Side-chain replacements in an antibody against a bacterial four helix bundle protein

The target, a bacterial four helix bundle protein: MFGFERLNLWKKSMSFVEEIYKISKSFPKEETFGVKMQIRRASISIVLNIAEGSGRKSKKEFSHFLTMAYGSLCEVISLLKICLTQKYISNKVYIKLYEKGEEIAKMLSGTKSKIFHSQLSTLNSKYKTSISQLSTLNSKLK

The starting binder, an antibody Fv: VH: QVQLVQSGAEVAKPGTSVKLSCKASGYTSTNFESQWVKQRPGQGLEWIGTIDTGTGEIGYAQKFQGKATLTADKSSKTVYMHLSSLASEDSAVYYCARFLKINGVNKEYWGQGTSVTVSS VL: DIVMTQSHLSMSTSLGDPVSITCKASQDIKILLAWYQQKPGQSPRRLIYSADTREIGVPDRFTGSGAGTDFTFTISSVQAEDLAVYYCQQQYDEPYTFGGGTKLEIK

Backbone model:
Amino acid sequence: MFGFERLNLWKKSMSFVEEIYKISKSFPKEETFGVKMQIRRASISIVLNIAEGSGRKSKKEFSHFLTMAYGSLCEVISLLKICLTQKYISNKVYIKLYEKGEEIAKMLSGTKSKIFHSQLSTLNSKYKTSISQLSTLNSKLK
Amino acid sequence: QVQLVQSGAEVAKPGTSVKLSCKASGYTSTNFESQWVKQRPGQGLEWIGTIDTGTGEIGYAQKFQGKATLTADKSSKTVYMHLSSLASEDSAVYYCARFLKINGVNKEYWGQGTSVTVSS
Amino acid sequence: DIVMTQSHLSMSTSLGDPVSITCKASQDIKILLAWYQQKPGQSPRRLIYSADTREIGVPDRFTGSGAGTDFTFTISSVQAEDLAVYYCQQQYDEPYTFGGGTKLEIK
């Protein structure tokens, strides 16, 4: 079992991809290489960025991949609006997927925050003589 | 051309019931979502409920629970609204509306409205 | 129930002038808002859905904007045939409630 398979963030993102595939299956034929392809690709990119980031040695690199996962999530949200206004999905489906997207956004943010606090804890144990560096990190967190 | 044709005006006594109809012409789909709206004279629009013949879902505003009952006949493309225990506040025009897909484009269509007058 | 508030019961404007009608939801409804026009003696007609998307056949002078709780309907250049009552409706959660309406009067 790979480490990313234990992350709730990864599991929720996999479930989100499953829902995107389910609702896009019935999209019109003219969208096969349009919105259908684009929304599926963007949703997969969320999962792939989380998985790749979790395998990186540095916490800074992991945080960067989480930022890229958020960008892909924003792509999906934008495509969901297109699907809604074209009436490819119902209002109820839009609300459900939008709210699942918000949940993933909160989990991405929470994971980045845990990375920062881990870095701060490590720096704090090494910098008992340099309080100004700790103050600088705390101001950037705001 | 698609039209939603509603049943004719009703005059009814308090405590009785009426059954209103809304029939689509000029299309072949048997799965549709239809909503019903009330408008009292000089007043705004009030949502009553919806019926979706594709999913079987029916929903009502709480104010109309027990007052209005929605049913559908898919083969005739007709929705019915039964209004029970009529009172003066039920005097209004009742509209039906449907979402219909024509040439790949969804559009909302409205019936002409049915006037219900409750008088002693 | 989600309460939809249109703060102006009526508005008066001149031909060719812009006009904006507002609608406020009692909770976040995302973009799931529609605008209806009802001319005297006629059935309602949907003009805008999903906050900003024109129904097919609706002239470009009609626009919608907003998300969340605050929504605006705009007629960029008022025409004589625009004399009507305008309603917002939230399509987020049942009951799909309407605003109280805003009557547009043309001088």

The site centred on a helical stretch of the target from Lys81 to Glu102, interrupted by a loop carrying Lys87 and Tyr88. It offered nonpolar surface at Leu84, Tyr94, Ile95 and Tyr98, polar groups at Thr85, Gln86 and Asn91, and several lysines and glutamates.

Binder residues are labelled heavy or light, and numbering runs sequentially along each chain. All structures and binding effects were predicted from modelled interfaces, not measured. Each variant was built from, and compared with, the incumbent, meaning the best design so far.

Variant 1. Light K30F+Q91S replaced a lysine that lay against target Tyr98 and a glutamine whose backbone hydrogen-bonded to target Asn91. Predicted binding was far worse than the incumbent's. The variant could not be placed reliably on the target, leaving no new contacts to interpret. Since serine can make the same backbone bond, the rigid, uncharged phenylalanine was perhaps the likelier cause, though neither replacement was tested alone.

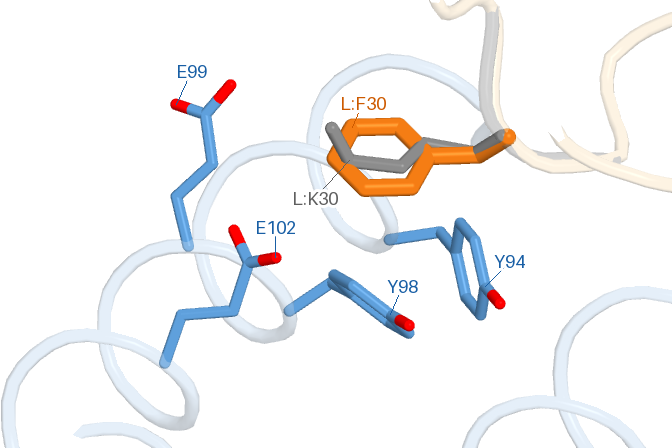
Light K30F overlaid on the earlier pose, with the old side chain in gray, the new one in orange, and target Tyr94, Tyr98, Glu99 and Glu102 in blue. These views use one predicted model apiece and draw its polar contacts as dashes; a bond that most other predictions lack is treated as absent in the text.

Variant 2. Light L32E+S50G+Y92K altered all three light-chain binding loops. Light Leu32 had nestled among target Leu84, Asn91, Tyr94 and Ile95, while light Ser50 grazed target Leu84 and Thr85. Light Tyr92 had covered target Ile95 and hydrogen-bonded to target Glu99. The prediction was a far worse binder, with no dependable binding geometry. Putting two charges against largely nonpolar surface plausibly cost both packing and hydration.

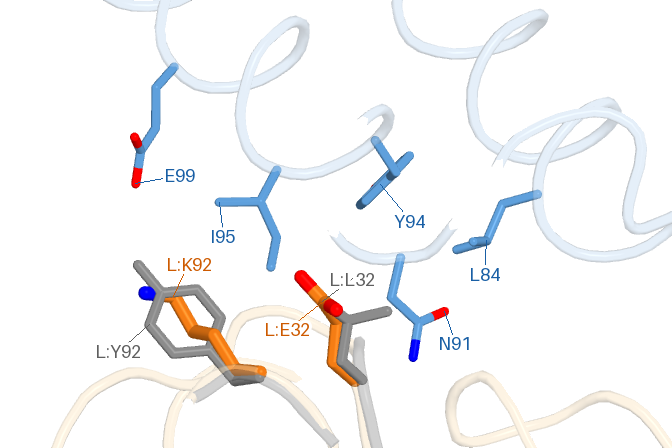
Light L32E+Y92K overlaid on the earlier pose, with target Leu84, Asn91, Tyr94, Ile95 and Glu99.

Variant 3. Heavy F99W+K101R came with light S50I. Neither residue in the third heavy loop had held a steady target contact, and light Ser50 only brushed target Leu84 and Thr85. The replacements were predicted to make the antibody bind better, and this variant became the incumbent. Heavy Trp99 lay against target Lys87, heavy Arg101 hydrogen-bonded to the backbone of target Gln86, and light Ile50 packed against target Leu84 and Thr85. Light Arg46 no longer sat near the like charge of target Lys87, although some packing by heavy Asn106 and light Ile31 was lost. The larger side chains probably filled gaps, but the credit belonged to the set.

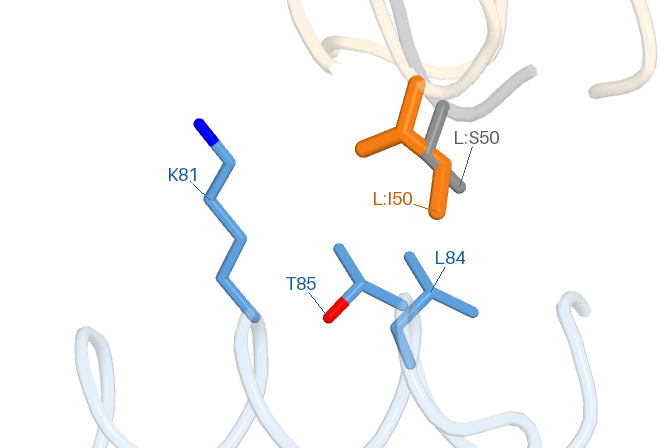
Light S50I with target Lys81, Leu84 and Thr85.

Variant 4. Light I50G+D52R+Y92D replaced the isoleucine on target Leu84 and Thr85, an aspartate salt-bridged to target Lys81, and the tyrosine on target Ile95. The variant was predicted to underperform the incumbent by a wide margin, and no trustworthy complex emerged. Each change had a plausible cost: glycine removed packing, arginine brought positive charge toward a lysine, and aspartate offered a charge to a hydrophobic side chain.

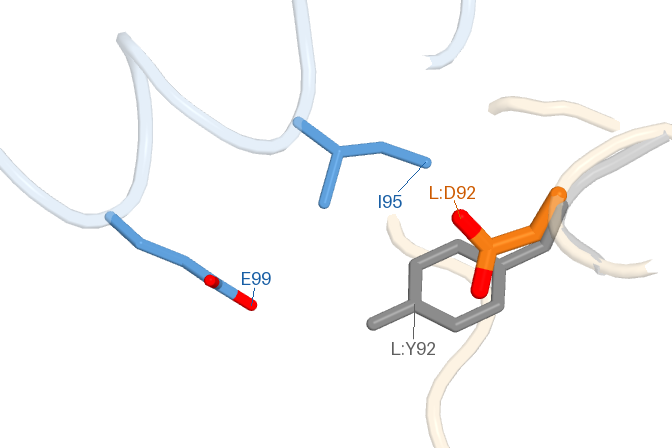
Light Y92D overlaid on the earlier pose, with target Ile95 and Glu99.

Variant 5. Heavy E33D was paired with light Y49T. Heavy Glu33 had no regular target partner, whereas light Tyr49, a framework residue, hydrogen-bonded to the backbone of target Thr85. The pair reduced predicted affinity and was dropped. Neither new residue engaged the target steadily. Light Ile50 reached target Lys81 and light Lys30 bridged to target Glu102, but light Asp28 also came near that acid. Threonine was probably too short to keep the tyrosine's bond.

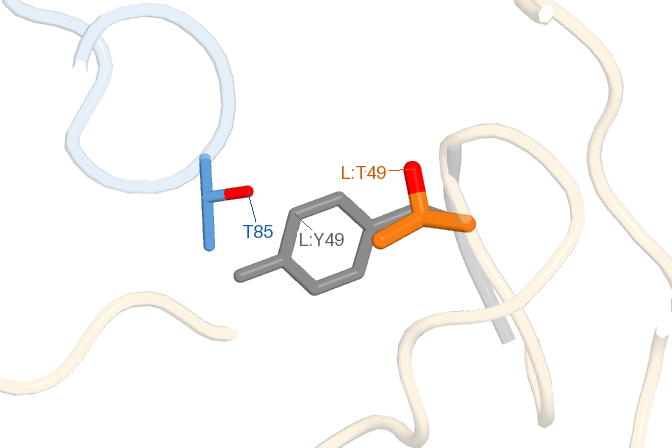
Light Y49T with target Thr85.

Variant 6. Heavy W99E joined light I50E+T53Q. Heavy Trp99 had rested on target Lys87 and light Ile50 on target Leu84 and Thr85, while light Thr53 just reached that same threonine. For predicted binding, the combination was severely detrimental, and the antibody's placement became uncertain. Despite the target lysines nearby, glutamates apparently could not stand in for nonpolar packing.

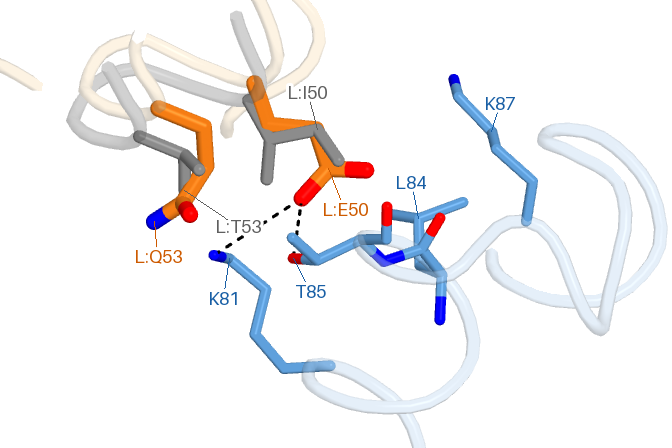
Light I50E+T53Q with target Lys81, Leu84, Thr85 and Lys87.

Variant 7. Heavy N106P came with light D93S. In the incumbent, heavy Asn106 hydrogen-bonded to the backbone of target Gln86, and light Asp93 had no lasting target contact. Predicted binding was better than the incumbent's, so both replacements were carried forward. Heavy Pro106 fitted against target Gln86 and Lys87, while light Ser93 remained unengaged. Proline may have stiffened the loop in a useful shape, although an indirect benefit from removing the aspartate was also possible.

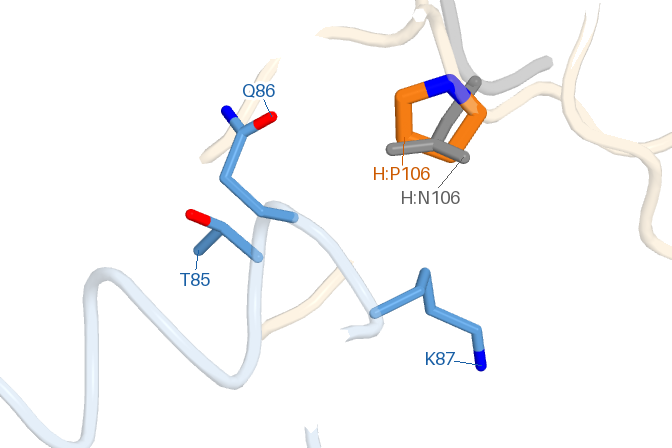
Heavy N106P with target Thr85, Gln86 and Lys87.

Variant 8. Light K30E+Y49E replaced a lysine that lay on target Tyr98 and now bridged to target Glu99, plus the tyrosine that touched target Thr85 and bonded to its backbone. The result was expected to be a much worse binder, and its position on the target was unresolved. Reversing the lysine's charge probably turned attraction into repulsion, compounding the loss of the aromatic ring.

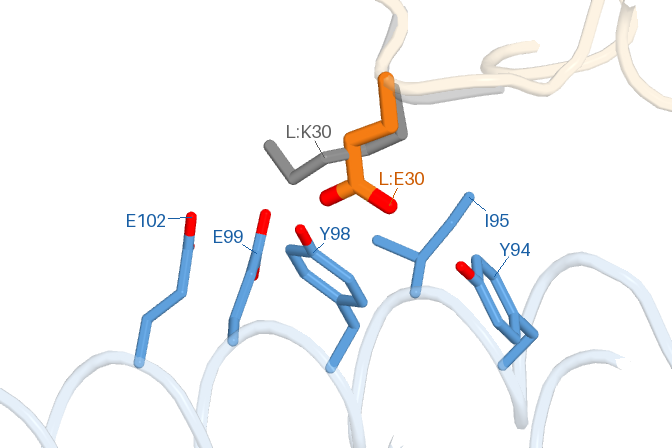
Light K30E overlaid on the earlier pose, with target Tyr94, Ile95, Tyr98, Glu99 and Glu102.

Variant 9. Heavy W99F+R101K and light I50S restored three starting residues. The tryptophan had contacted target Lys87, the arginine the backbone of target Gln86, and the isoleucine target Lys81, Leu84 and Thr85. The reversal was predicted to make the antibody bind worse. Heavy Phe99 still lay on target Lys87, but heavy Lys101 and light Ser50 made only glancing contacts. Light Arg46 again approached target Lys87, and light Lys30 lost its salt bridge. This supported the value of the trio from variant 3 without separating its members.

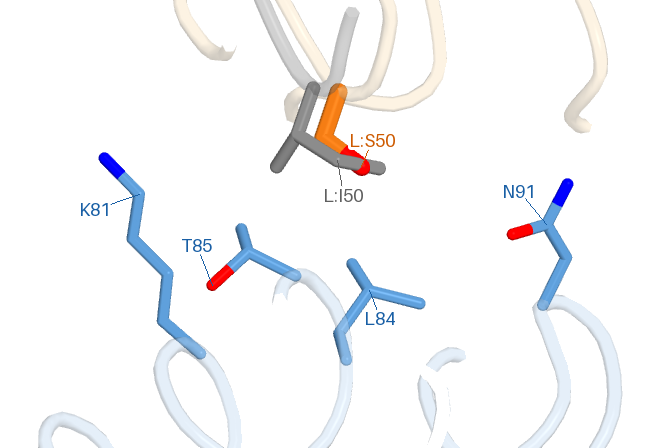
Light I50S with target Lys81, Leu84, Thr85 and Asn91.

Variant 10. Heavy E57T accompanied light D52E+E94W. Heavy Glu57 had formed a salt bridge with target Lys92, and light Asp52 another with target Lys81, while light Glu94 had no steady partner. In the prediction, this variant underperformed the incumbent. Light Glu52 kept its bridge and light Trp94 leaned on target Lys92, but heavy Thr57 made no stable contact. Packing probably failed to repay the lost charge pair. Light Lys30 also lost its bridge, and light Arg46 neared target Lys87.

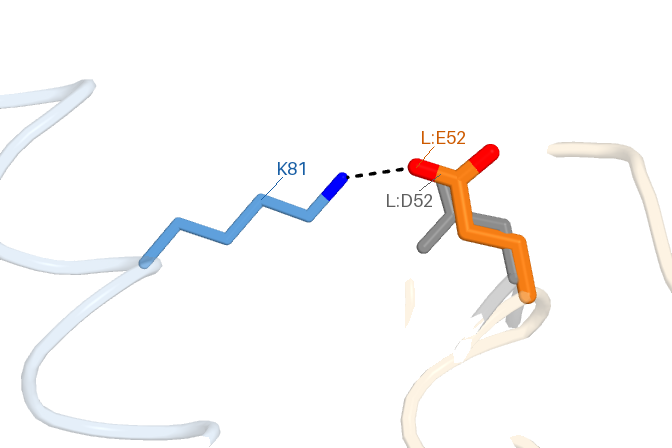
Light D52E with target Lys81.

Variant 11. Heavy P106Q was combined with light K30M+L32H. The proline had touched target Gln86 and Lys87, the lysine target Tyr98 and Glu99, and the leucine target Asn91, Tyr94 and Ile95. The set sharply reduced predicted affinity and gave no convincing bound arrangement. A looser loop, a missing positive charge and a polar ring on the hydrophobic patch could each have contributed.

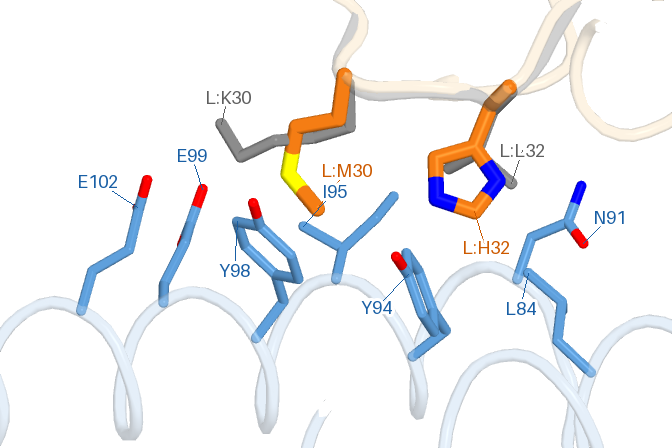
Light K30M+L32H overlaid on the earlier pose, with target Leu84, Asn91, Tyr94, Ile95, Tyr98, Glu99 and Glu102.

Variant 12. Heavy E57S came with light I31M+Y92G. Heavy Glu57 had paired with target Lys92, light Ile31 had sat against target Lys81 and Tyr94, and light Tyr92 had engaged target Ile95 and Glu99. For modelled binding, these replacements were detrimental. Light Met31 retained only target Lys81, while heavy Ser57 and light Gly92 scarcely reached the target. The lost contacts apparently outweighed a new bridge from light Glu94 to target Lys92 and a hydrogen bond from heavy Arg101 to target Tyr88.

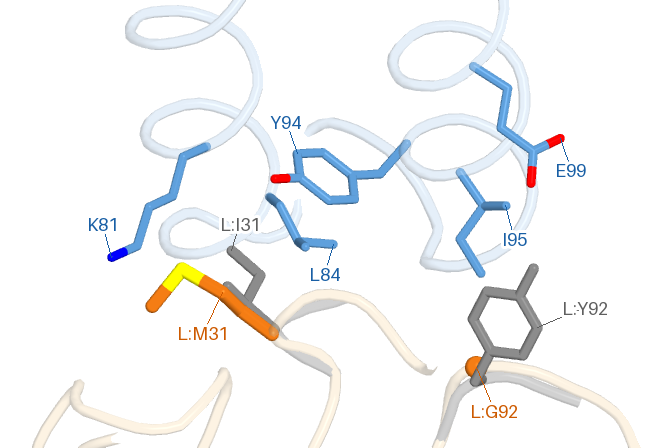
Light I31M+Y92G with target Lys81, Leu84, Tyr94, Ile95 and Glu99.

Variant 13. Light I50S+Q91G shortened the isoleucine on target Lys81, Leu84 and Thr85 and the glutamine whose backbone bonded to target Asn91. Predicted binding was on par with that of the incumbent, which stayed in place. Light Gly91 preserved the backbone bond. Light Ser50 made little contact and light Arg46 neared target Lys87, but light Ile31 and Leu32 both picked up target Leu84, perhaps compensating. Light Ile50 therefore seemed dispensable, at least alongside this glycine.

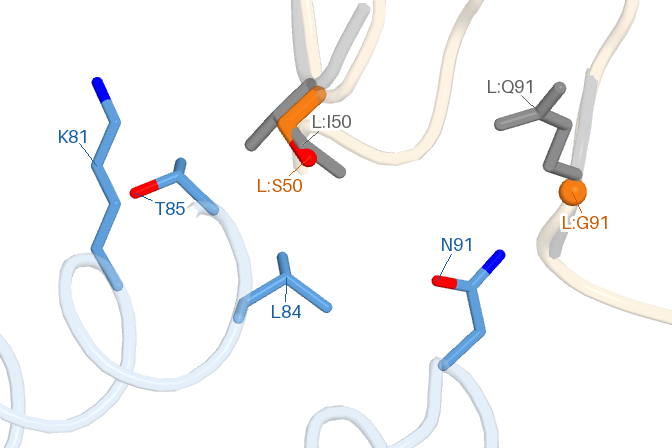
Light I50S+Q91G with target Lys81, Leu84, Thr85 and Asn91.

Variant 14. Light I50S+Q91G returned, replacing the same contacts, together with heavy K107G at a lysine that had no steady target partner. This was predicted to be a worse binder than the incumbent. The contacts resembled those of variant 13, except that light Lys30 lost its bridge to target Glu99. That comparison implicated heavy K107G, yet the glycine had no direct contact to explain the effect. It may have made the third heavy loop too flexible.

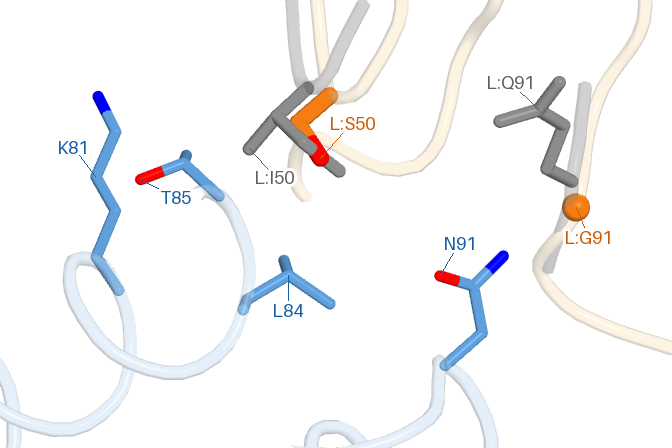
Light I50S+Q91G in variant 14, with target Lys81, Leu84, Thr85 and Asn91.

Variant 15. Heavy E33D+S34D+L100V changed three residues that had no consistent contact with the target. The set enhanced predicted affinity and became the incumbent. Heavy Asp33 formed a salt bridge with target Lys87, heavy Val100 grazed that lysine, and heavy Asp34 stayed unengaged. Heavy Arg101 gained a bridge to target Glu30 and another hydrogen bond to target Gln86, while heavy Pro106 left target Lys87 and light Lys30 lost its bridge. The new charge pairs probably helped. Heavy Asp33 had made no such bridge in variant 5, however, so its role seemed to depend on the surrounding residues.

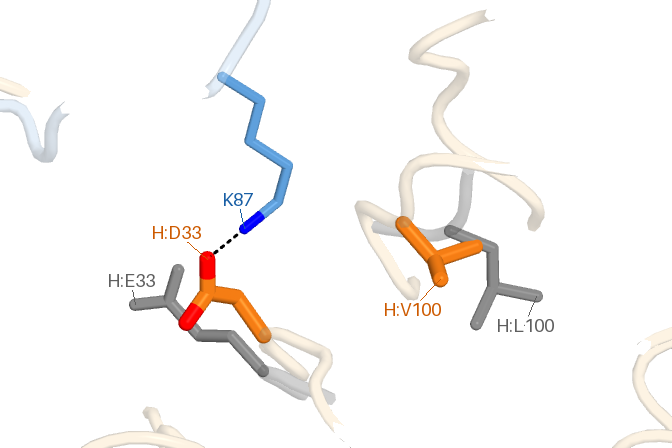
Heavy E33D+L100V with target Lys87.

Variant 15 was the best design overall, with a confidently modelled interface and far better predicted binding than the start. It carried heavy E33D+S34D+F99W+L100V+K101R+N106P and light S50I+D93S.

The final sequence: VH: QVQLVQSGAEVAKPGTSVKLSCKASGYTSTNFDDQWVKQRPGQGLEWIGTIDTGTGEIGYAQKFQGKATLTADKSSKTVYMHLSSLASEDSAVYYCARWVRINGVPKEYWGQGTSVTVSS VL: DIVMTQSHLSMSTSLGDPVSITCKASQDIKILLAWYQQKPGQSPRRLIYIADTREIGVPDRFTGSGAGTDFTFTISSVQAEDLAVYYCQQQYSEPYTFGGGTKLEIK

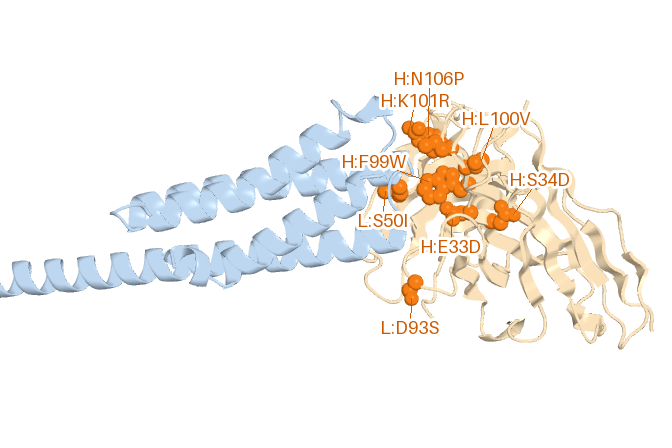
The whole final complex, with the target in pale blue, the binder in pale orange and the side chains that differ from the start as orange spheres.

The predictions favored a binder that met the target's lysines with acids: light Asp52 for target Lys81, heavy Asp33 for target Lys87 and heavy Glu57 for target Lys92. Around target Gln86 and Lys87, they favored a broad ring at heavy 99, arginine at heavy 101 and proline at heavy 106. The helical surface suited aliphatic side chains at light 31 and 32, tyrosines at light 49 and 92, and lysine at light 30 against target Tyr98. Light 50 and 91 tolerated serine and glycine together.

Because replacements came in groups, these preferences were firmer for combinations than for single residues. The changes the predictions disfavored were charges in place of packing residues, reversal of salt-bridging charges, removal of the acid at heavy 57, shortening of the contact tyrosines, and glycine at heavy 107.